# Substitutions in a minibinder against a TonB C-terminal domain-containing protein

Target, a TonB C-terminal domain-containing protein from Bacteroidota: MKKYIIIGLLCAFSNLIQGQEKNEVAFAVIEQVPIYKGCKKNLSNKEQRACMSSKVTKHVVKHFNIKVAKGLGFPNGKVRIDLIFKINTKGDVVGIRARGPHKKLEEEARRVINLLPKFIPGYQKGKPVTVPYALPLIFNIDNSKYNKKK

Starting binder, 85 residues: SEEDRIAAAELIAYLRQRLARVEENGPPPGKTPAELLETVAAEGTDRLFDVFMDAYFAAGVDDDGPVTAEALRKLIREHEKVVAQ

Predicted structure:
């Protein structure tokens, strides 16, 4: 009985050790973070993240069709969607994942993130690398907007 | 389920390692929950990332401040119950 548990743990450990050759660097430890189009190039990494978060949030607010929430039973109030995506070595947005209270909100979030323009990629030791980026989004649901269409 | 126990055990192992670093180094420069998710995405296995993302989402509203030792201990306690079942 315990031998199968040990074998399973060894397999999981082997996958962790290999690192899957991702060539990915976490945002917090990278030498040069990705730069969003329209952010100044001479900002610090902390300032670049702030600029990126502000502009991506504005992009989502502008393009997110909140009407997808209509009829899904949400009360008035805040709804949270957690986004993560990767900025690859060419600056393209890939690997978009969204977690929220309903799949229709998740699908809409992914659609809107796919509309983002190309980034300047992140760099580590002079080479472009893939960088994961996480962004929580909070929307306010106001069901009175749907009633105004009478 | 057995898959849930395995995923919880991997998450606990990661969280304990993280807790030790937080207790040793102190809060600055601590990682926010989003920054920690990014780190797991870049450095961890796909299974660890999936279980961590689910735990992160289940914890509710995102805290913009650094992940505290108490928050890590709470997550460990919650998932120890899963392993014990």
């Amino acid at each position: 009985m315990k031998k199968y548990i040990i074998i399973g743990l060894l397999c999981a450990f082997s996958n962790l050790i290999q690192g899957q050759e991702k060539n990915e660097v976490a945002f917090a430890v990278i030498e040069q973070v990705p730069i969003y189009k329209g952010c100044k190039k001479n900002l610090s990494n902390k300032e670049q993240r702030a600029c990126m978060s502000s502009k991506v949030t504005k992009h989502v607010v502008k393009h997110f069709n909140i009407k997808v929430a209509k009829g899904l039973g949400f009360p008035n109030g805040k709804v949270r969607i957690d986004l993560i995506f990767k900025i690859n070595t060419k600056g393209d947005v890939v690997g978009i994942r969204a977690r929220g209270p309903h799949k229709k909100l998740e699908e809409e979030a992914r659609r809107v993130i796919n509309l983002l323009p190309k980034f300047i990629p992140g760099y580590q030791k002079g080479k472009p690398v893939t960088v994961p980026y996480a962004l929580p989004l909070i929307f306010n649901i106001d069901n009175s907007k749907y009633n105004k269409k009478k | 389920s057995e898959e849930d126990r395995i995923a919880a055990a991997e998450l606990i192992a990661y969280l304990r390692q993280r807790l030790a670093r937080v207790e040793e180094n102190g809060p600055p420069p601590g990682k926010t929950p989003a920054e920690l998710l990014e780190t797991v995405a870049a450095e961890g296995t796909d299974r660890l990332f999936d279980v961590f993302m689910d735990a992160y989402f289940a914890a509710g509203v995102d805290d913009d401040g650094p992940v505290t030792a108490e928050a890590l201990r709470k997550l460990i306690r919650e998932h120890e119950k899963v392993v014990a079942q």

The site centered on target strands carrying nonpolar Ile84, Pro132 and Ala134, acidic Asp82, and basic Arg80, Arg97 and Arg99. The target also contributed Arg49 from a helix and a loop including Lys22 through Ala28. The binder met this surface with helices 2 and 3 and adjoining loops.

All structures and outcomes here were computed, and none was measured experimentally. Each trial made a change to the running best, initially the starting binder, and was compared with it.

## Trial 1: p.Phe49Trp

Binder Phe49, in helix 3, lay against target Ile84 and Arg97. With tryptophan there, predicted binding was reduced. The variant could not be placed reliably, perhaps because the larger ring fitted poorly.

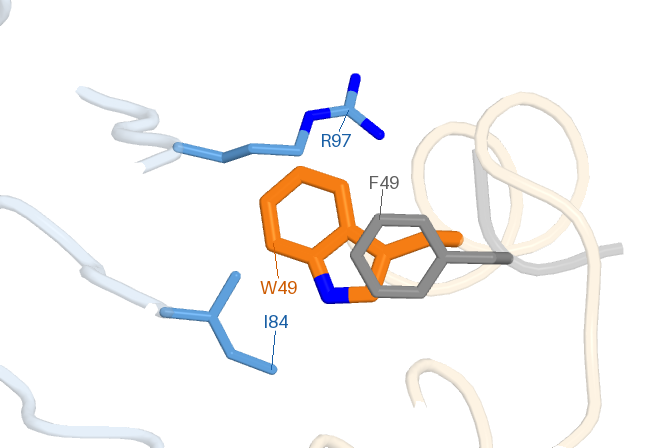
The p.Phe49Trp change, with the old side chain gray, the new one orange, and target Ile84 and Arg97 blue. The close-ups each come from a single predicted structure, whose polar contacts are dashed; the discussion ignores those that don't recur across predictions.

## Trial 2: p.Asp50Phe

Phenylalanine replaced binder Asp50, which formed a salt bridge from helix 3 to target Arg97. Predicted affinity fell sharply. No dependable binding mode emerged, plausibly because a neutral ring could not replace the charge pairing.

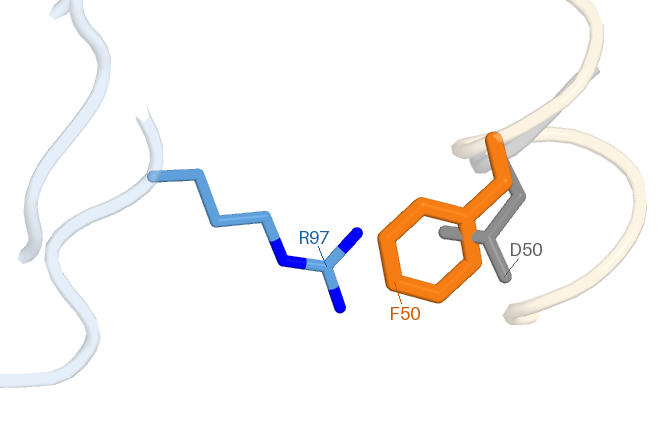
The p.Asp50Phe change beside target Arg97.

## Trial 3: p.Glu38Ile

Binder Glu38, in helix 2, paired with target Arg49, rested against target Pro132, Tyr133 and Ala134, and hydrogen-bonded to that alanine's backbone. The isoleucine variant was predicted to bind far worse. Its placement was uncertain, but a hydrocarbon side chain could supply neither polar interaction, which likely mattered.

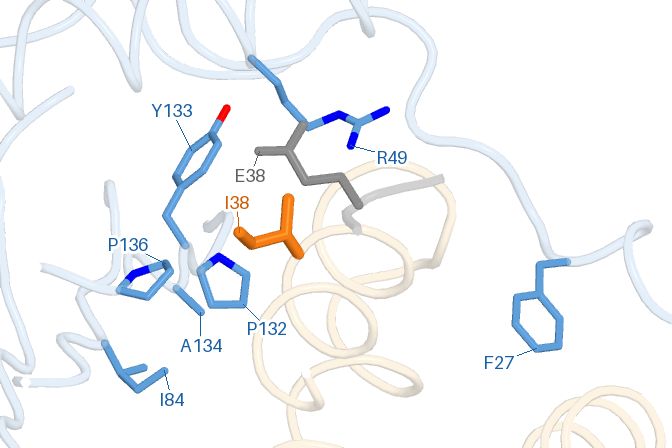
The p.Glu38Ile change with target Arg49, Pro132, Tyr133 and Ala134.

## Trial 4: p.Ala42Met

Binder Ala42, in helix 2, nestled among target Glu24, Val25, Ala26 and Pro132. Methionine was expected to hurt binding badly. The complex had no trustworthy arrangement, suggesting too little room for a long side chain.

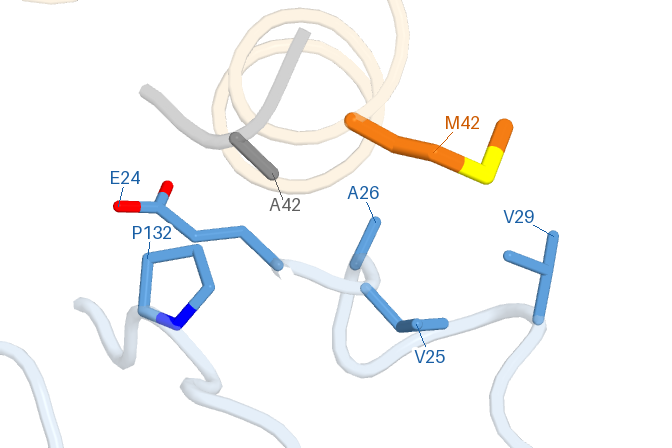
The p.Ala42Met change among target Glu24, Val25, Ala26 and Pro132.

## Trial 5: p.Met53Glu

Glutamate replaced binder Met53, which touched target Ile84, Arg97 and Arg99 from helix 3. Predicted binding was essentially unchanged, and methionine stayed. The glutamate formed salt bridges with both arginines but left target Ile84, while binder Phe57 gained contact with target Asp82. Charge pairing may have offset lost nonpolar packing.

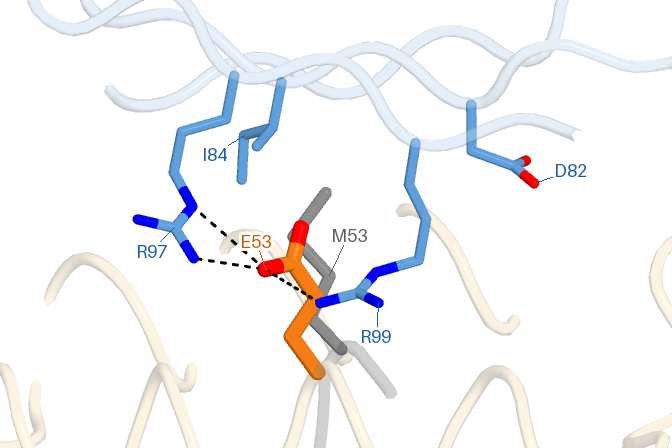
The p.Met53Glu change with target Asp82, Ile84, Arg97 and Arg99.

## Trial 6: p.Val61Glu

Binder Val61, a loop residue that grazed target Arg80, became glutamate. The variant was inferior by the score. Its position on the target was unresolved, so contacts offered no explanation.

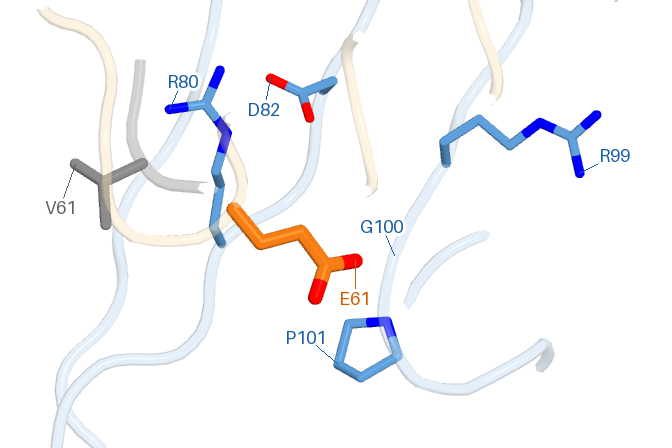
The p.Val61Glu change near target Arg80 and Asp82.

## Trial 7: p.Ala42Thr

Threonine replaced binder Ala42, whose methyl group sat between the target's Glu24–Ala26 stretch and Pro132. Predicted binding was greatly reduced. No reliable complex was obtained, and even this modest, branched enlargement may have crowded the site.

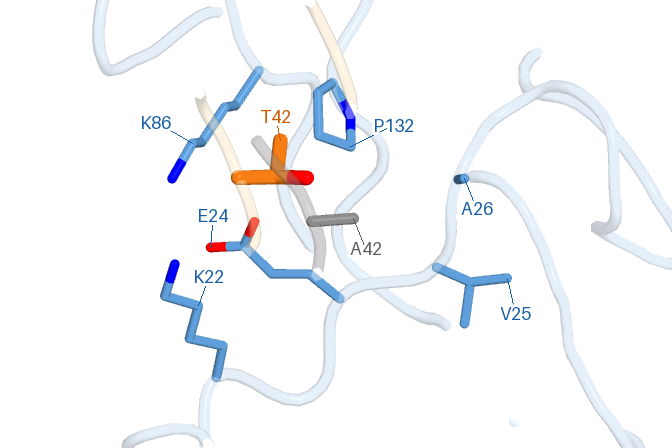
The p.Ala42Thr change with target Glu24, Val25, Ala26 and Pro132.

## Trial 8: p.Glu38Val

Binder Glu38, the partner of target Arg49 and the Ala134 backbone, became valine. Predicted affinity fell steeply. As with isoleucine, docking was uncertain, and the missing carboxylate was the likely cause.

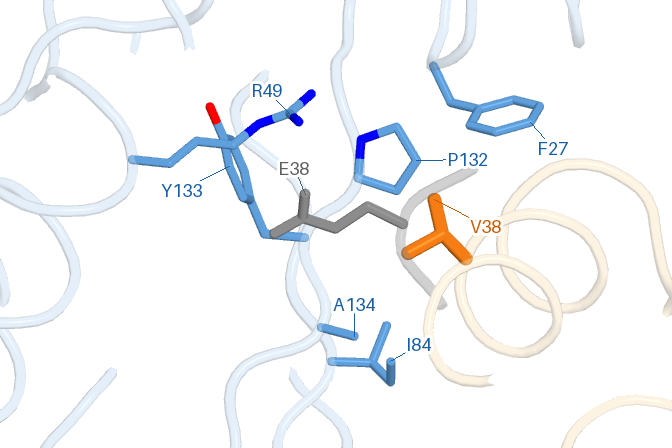
The p.Glu38Val change beside target Arg49 and Ala134.

## Trial 9: p.Ala42Glu

Glutamate took the place of binder Ala42, next to target Glu24 and Pro132. This variant was predicted to bind much worse, and its orientation was unclear. Repulsion from target Glu24 was possible, but size better explained why neutral replacements had also suffered.

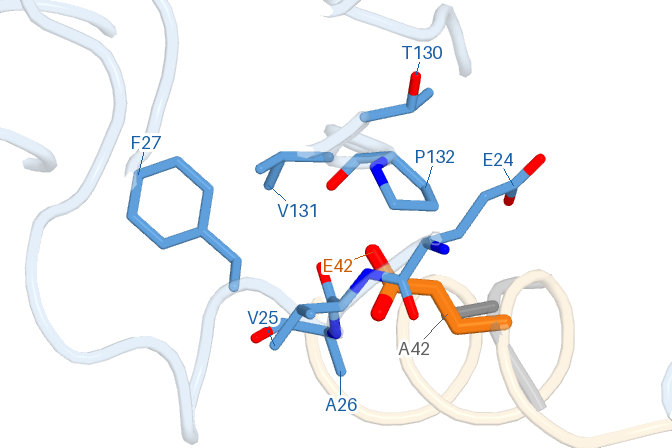
The p.Ala42Glu change near target Glu24, Phe27 and Pro132.

## Trial 10: p.Leu48Gln

Binder Leu48, in helix 3, had no consistent target contact and became glutamine. Predicted affinity rose markedly, and the variant became the running best.

The glutamine made no lasting contact either. Elsewhere, binder Glu35 gained packing and a salt bridge with target Arg49, and binder Leu37 reached target Ala134. The change may have adjusted how helix 2 sat, although the contacts did not reveal how.

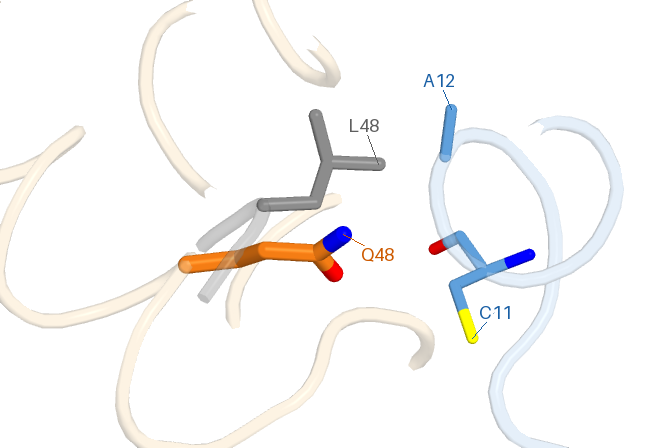
The p.Leu48Gln change with target Cys11 and Ala12.

## Trial 11: p.Asp63Ala

Binder Asp63, in a loop, formed a salt bridge with target Arg80 and touched target Pro136, while lying near the like-charged target Asp82. With alanine, predicted binding improved, and this change joined p.Leu48Gln in the running best.

The alanine kept the proline contact, and binder Gly60 gained a backbone hydrogen bond to target Arg80. Binder Ala34, Glu35 and Met53 lost packing against target Ala134, Arg49 and Arg97, respectively. Relief of repulsion and the new hydrogen bond probably outweighed these losses and the missing salt bridge.

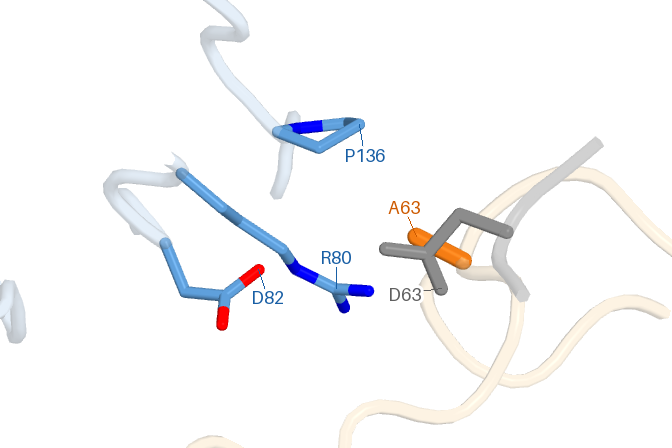
The p.Asp63Ala change with target Arg80, Asp82 and Pro136.

## Trial 12: p.Tyr56Val

Binder Tyr56 leaned on target Asp82 from helix 3. Substituting valine was expected to hurt considerably. Valine only brushed target Arg80 and Asp82, apparently too short to replace the ring. Binder Leu37 lost target Ala134 and binder Met53 lost target Asp82, although binder Met53 and Phe57 picked up target Arg97 and Arg80, respectively.

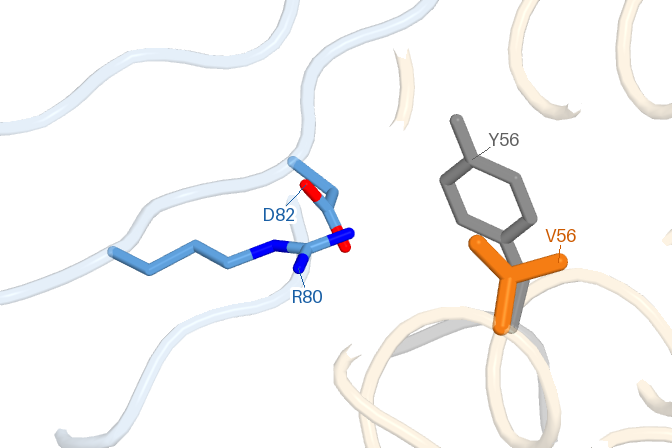
The p.Tyr56Val change beside target Arg80 and Asp82.

## Trial 13: p.Asp46Glu

Binder Asp46, in helix 3 and paired with target Lys22, was lengthened to glutamate. Predicted binding held about level, so aspartate remained. The glutamate paired with target Arg97 instead, seemingly an even exchange of salt bridges.

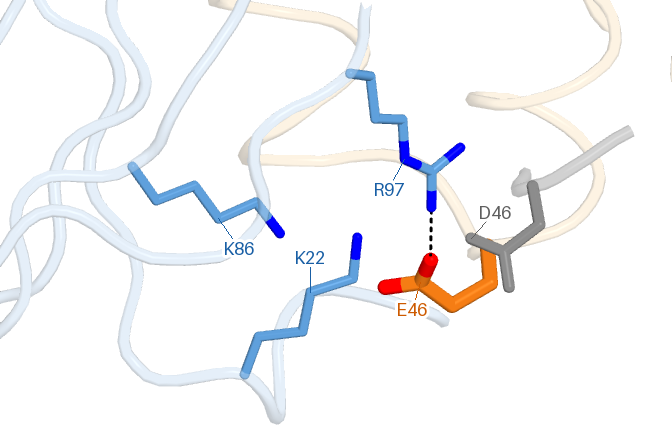
The p.Asp46Glu change with target Lys22, Lys86 and Arg97.

## Trial 14: p.Ala42Gln

Glutamine replaced binder Ala42, which contacted the target's Glu24–Ala26 stretch and Pro132. By the score, the variant was far inferior. The glutamine merely skimmed the proline, binder Ala41 lost it, and binder Asp46 and Phe57 parted from target Lys22 and Asp82, respectively. Binder Glu10 newly touched target Leu9. Extra bulk probably prevented close seating.

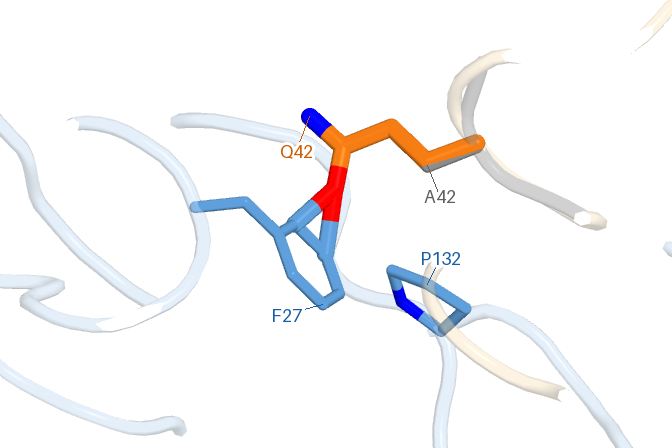
The p.Ala42Gln change near target Phe27 and Pro132.

## Trial 15: p.Leu37Lys

Binder Leu37, packed from helix 2 against target Ile84 and Ala134, became lysine. A large fall in predicted affinity followed. Lysine retained only the alanine contact, binder Met53 and Phe57 left target Asp82, and binder Gly60 lost its bond to target Arg80. A charged group likely suited this nonpolar patch poorly.

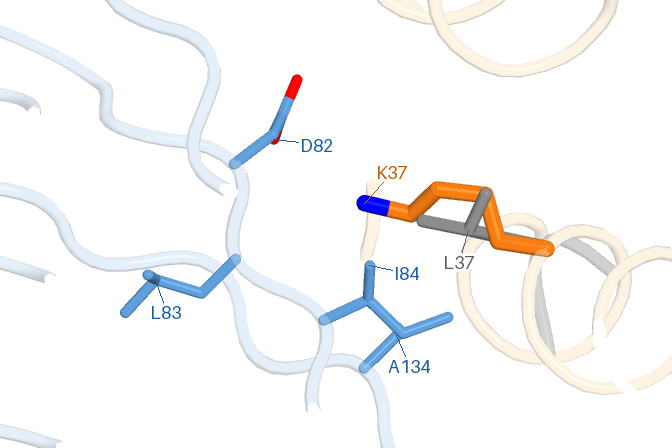
The p.Leu37Lys change with target Asp82, Ile84 and Ala134.

## Trial 16: p.Phe57Tyr

Binder Phe57, in helix 3, covered target Asp82, Arg99, Gly100 and Pro101. Tyrosine left predicted binding much the same and was not kept. Its ring still met target Arg99 and Gly100, which may have been the packing that mattered most.

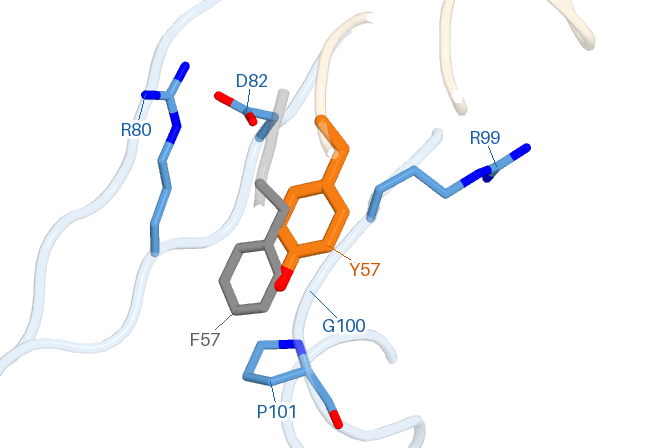
The p.Phe57Tyr change with target Asp82, Arg99, Gly100 and Pro101.

## Trial 17: p.Glu38Tyr

Tyrosine replaced binder Glu38, which linked target Arg49 and the strand bearing target Ala134. Predicted binding was severely reduced. No convincing placement was found, and a bulky, neutral phenol presumably could not reproduce the carboxylate's interactions.

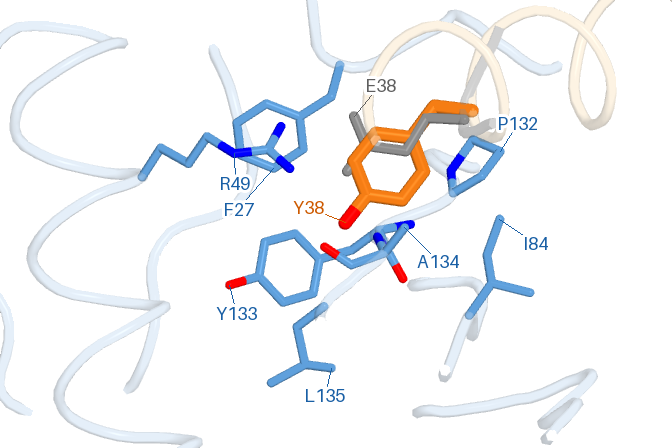
The p.Glu38Tyr change near target Arg49, Tyr133 and Ala134.

## Trial 18: p.Ala42Arg

Binder Ala42, against the target's Glu24–Ala26 stretch and Pro132, became arginine. The result was predicted to bind far worse. The binder shifted, with the arginine touching only the proline. Binder Asp46 lost target Lys22, and binder Met53 traded target Asp82 for Arg97. Crowding again seemed responsible.

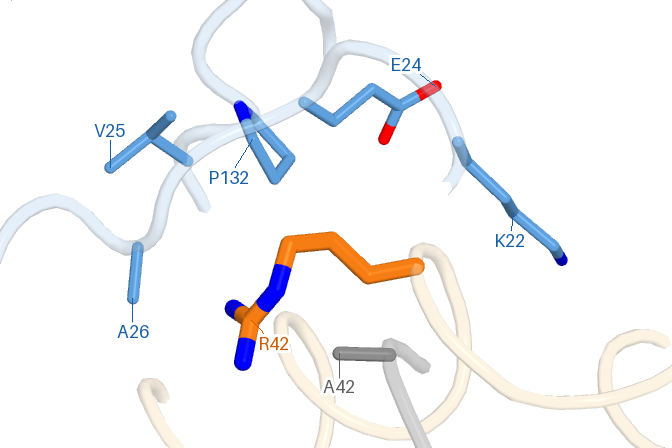
The p.Ala42Arg change with target Lys22, Glu24 and Pro132.

## Trial 19: p.Phe49Trp

Binder Phe49, still against target Ile84 and Arg97, became tryptophan, now in the p.Leu48Gln/p.Asp63Ala background. Predicted affinity fell. The ring kept both partners and added target Lys86, but binder Asp46 lost its salt bridge to target Lys22. Accommodating the larger ring may have cost more than the added packing returned.

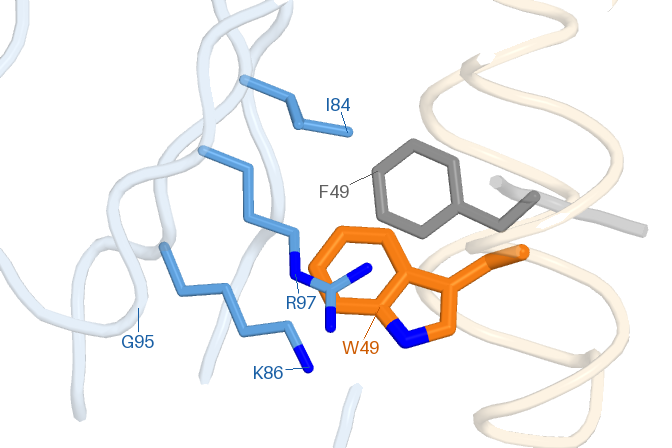
The p.Phe49Trp change with target Ile84, Lys86 and Arg97.

## The final design

The overall best carried p.Leu48Gln/p.Asp63Ala. It was predicted to bind far better than the start, with a confidently modelled interface.

Final sequence: SEEDRIAAAELIAYLRQRLARVEENGPPPGKTPAELLETVAAEGTDRQFDVFMDAYFAAGVDADGPVTAEALRKLIREHEKVVAQ

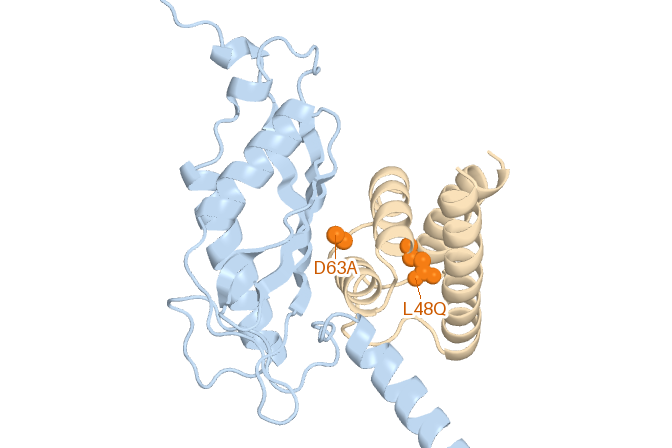
The final complex, with the target pale blue, the binder pale orange, and binder side chains Gln48 and Ala63 as orange spheres.

## What this target wants from a binder

On binder helix 2, the predictions favored nonpolar Leu37 against target Ile84, acidic Glu38 joining target Arg49 to the Ala134 backbone, and small Ala42 beside target Pro132. Every larger residue tried at position 42 greatly reduced predicted binding, whatever its charge.

On binder helix 3, they favored phenylalanine over tryptophan at 49, acidic Asp50 facing target Arg97, and tyrosine over valine at 56. There was more latitude at 46 (aspartate or glutamate), 53 (methionine or glutamate) and 57 (phenylalanine or tyrosine). Glutamine was strongly preferred to leucine at 48, apparently through an indirect effect.

In the following binder loop, the predictions favored neutral Val61 and Ala63 over acids, despite nearby target Arg80, possibly because target Asp82 lay alongside it. They also argued against lysine at binder position 37, bulk at 42, and removal of the carboxylate at 38 or 50.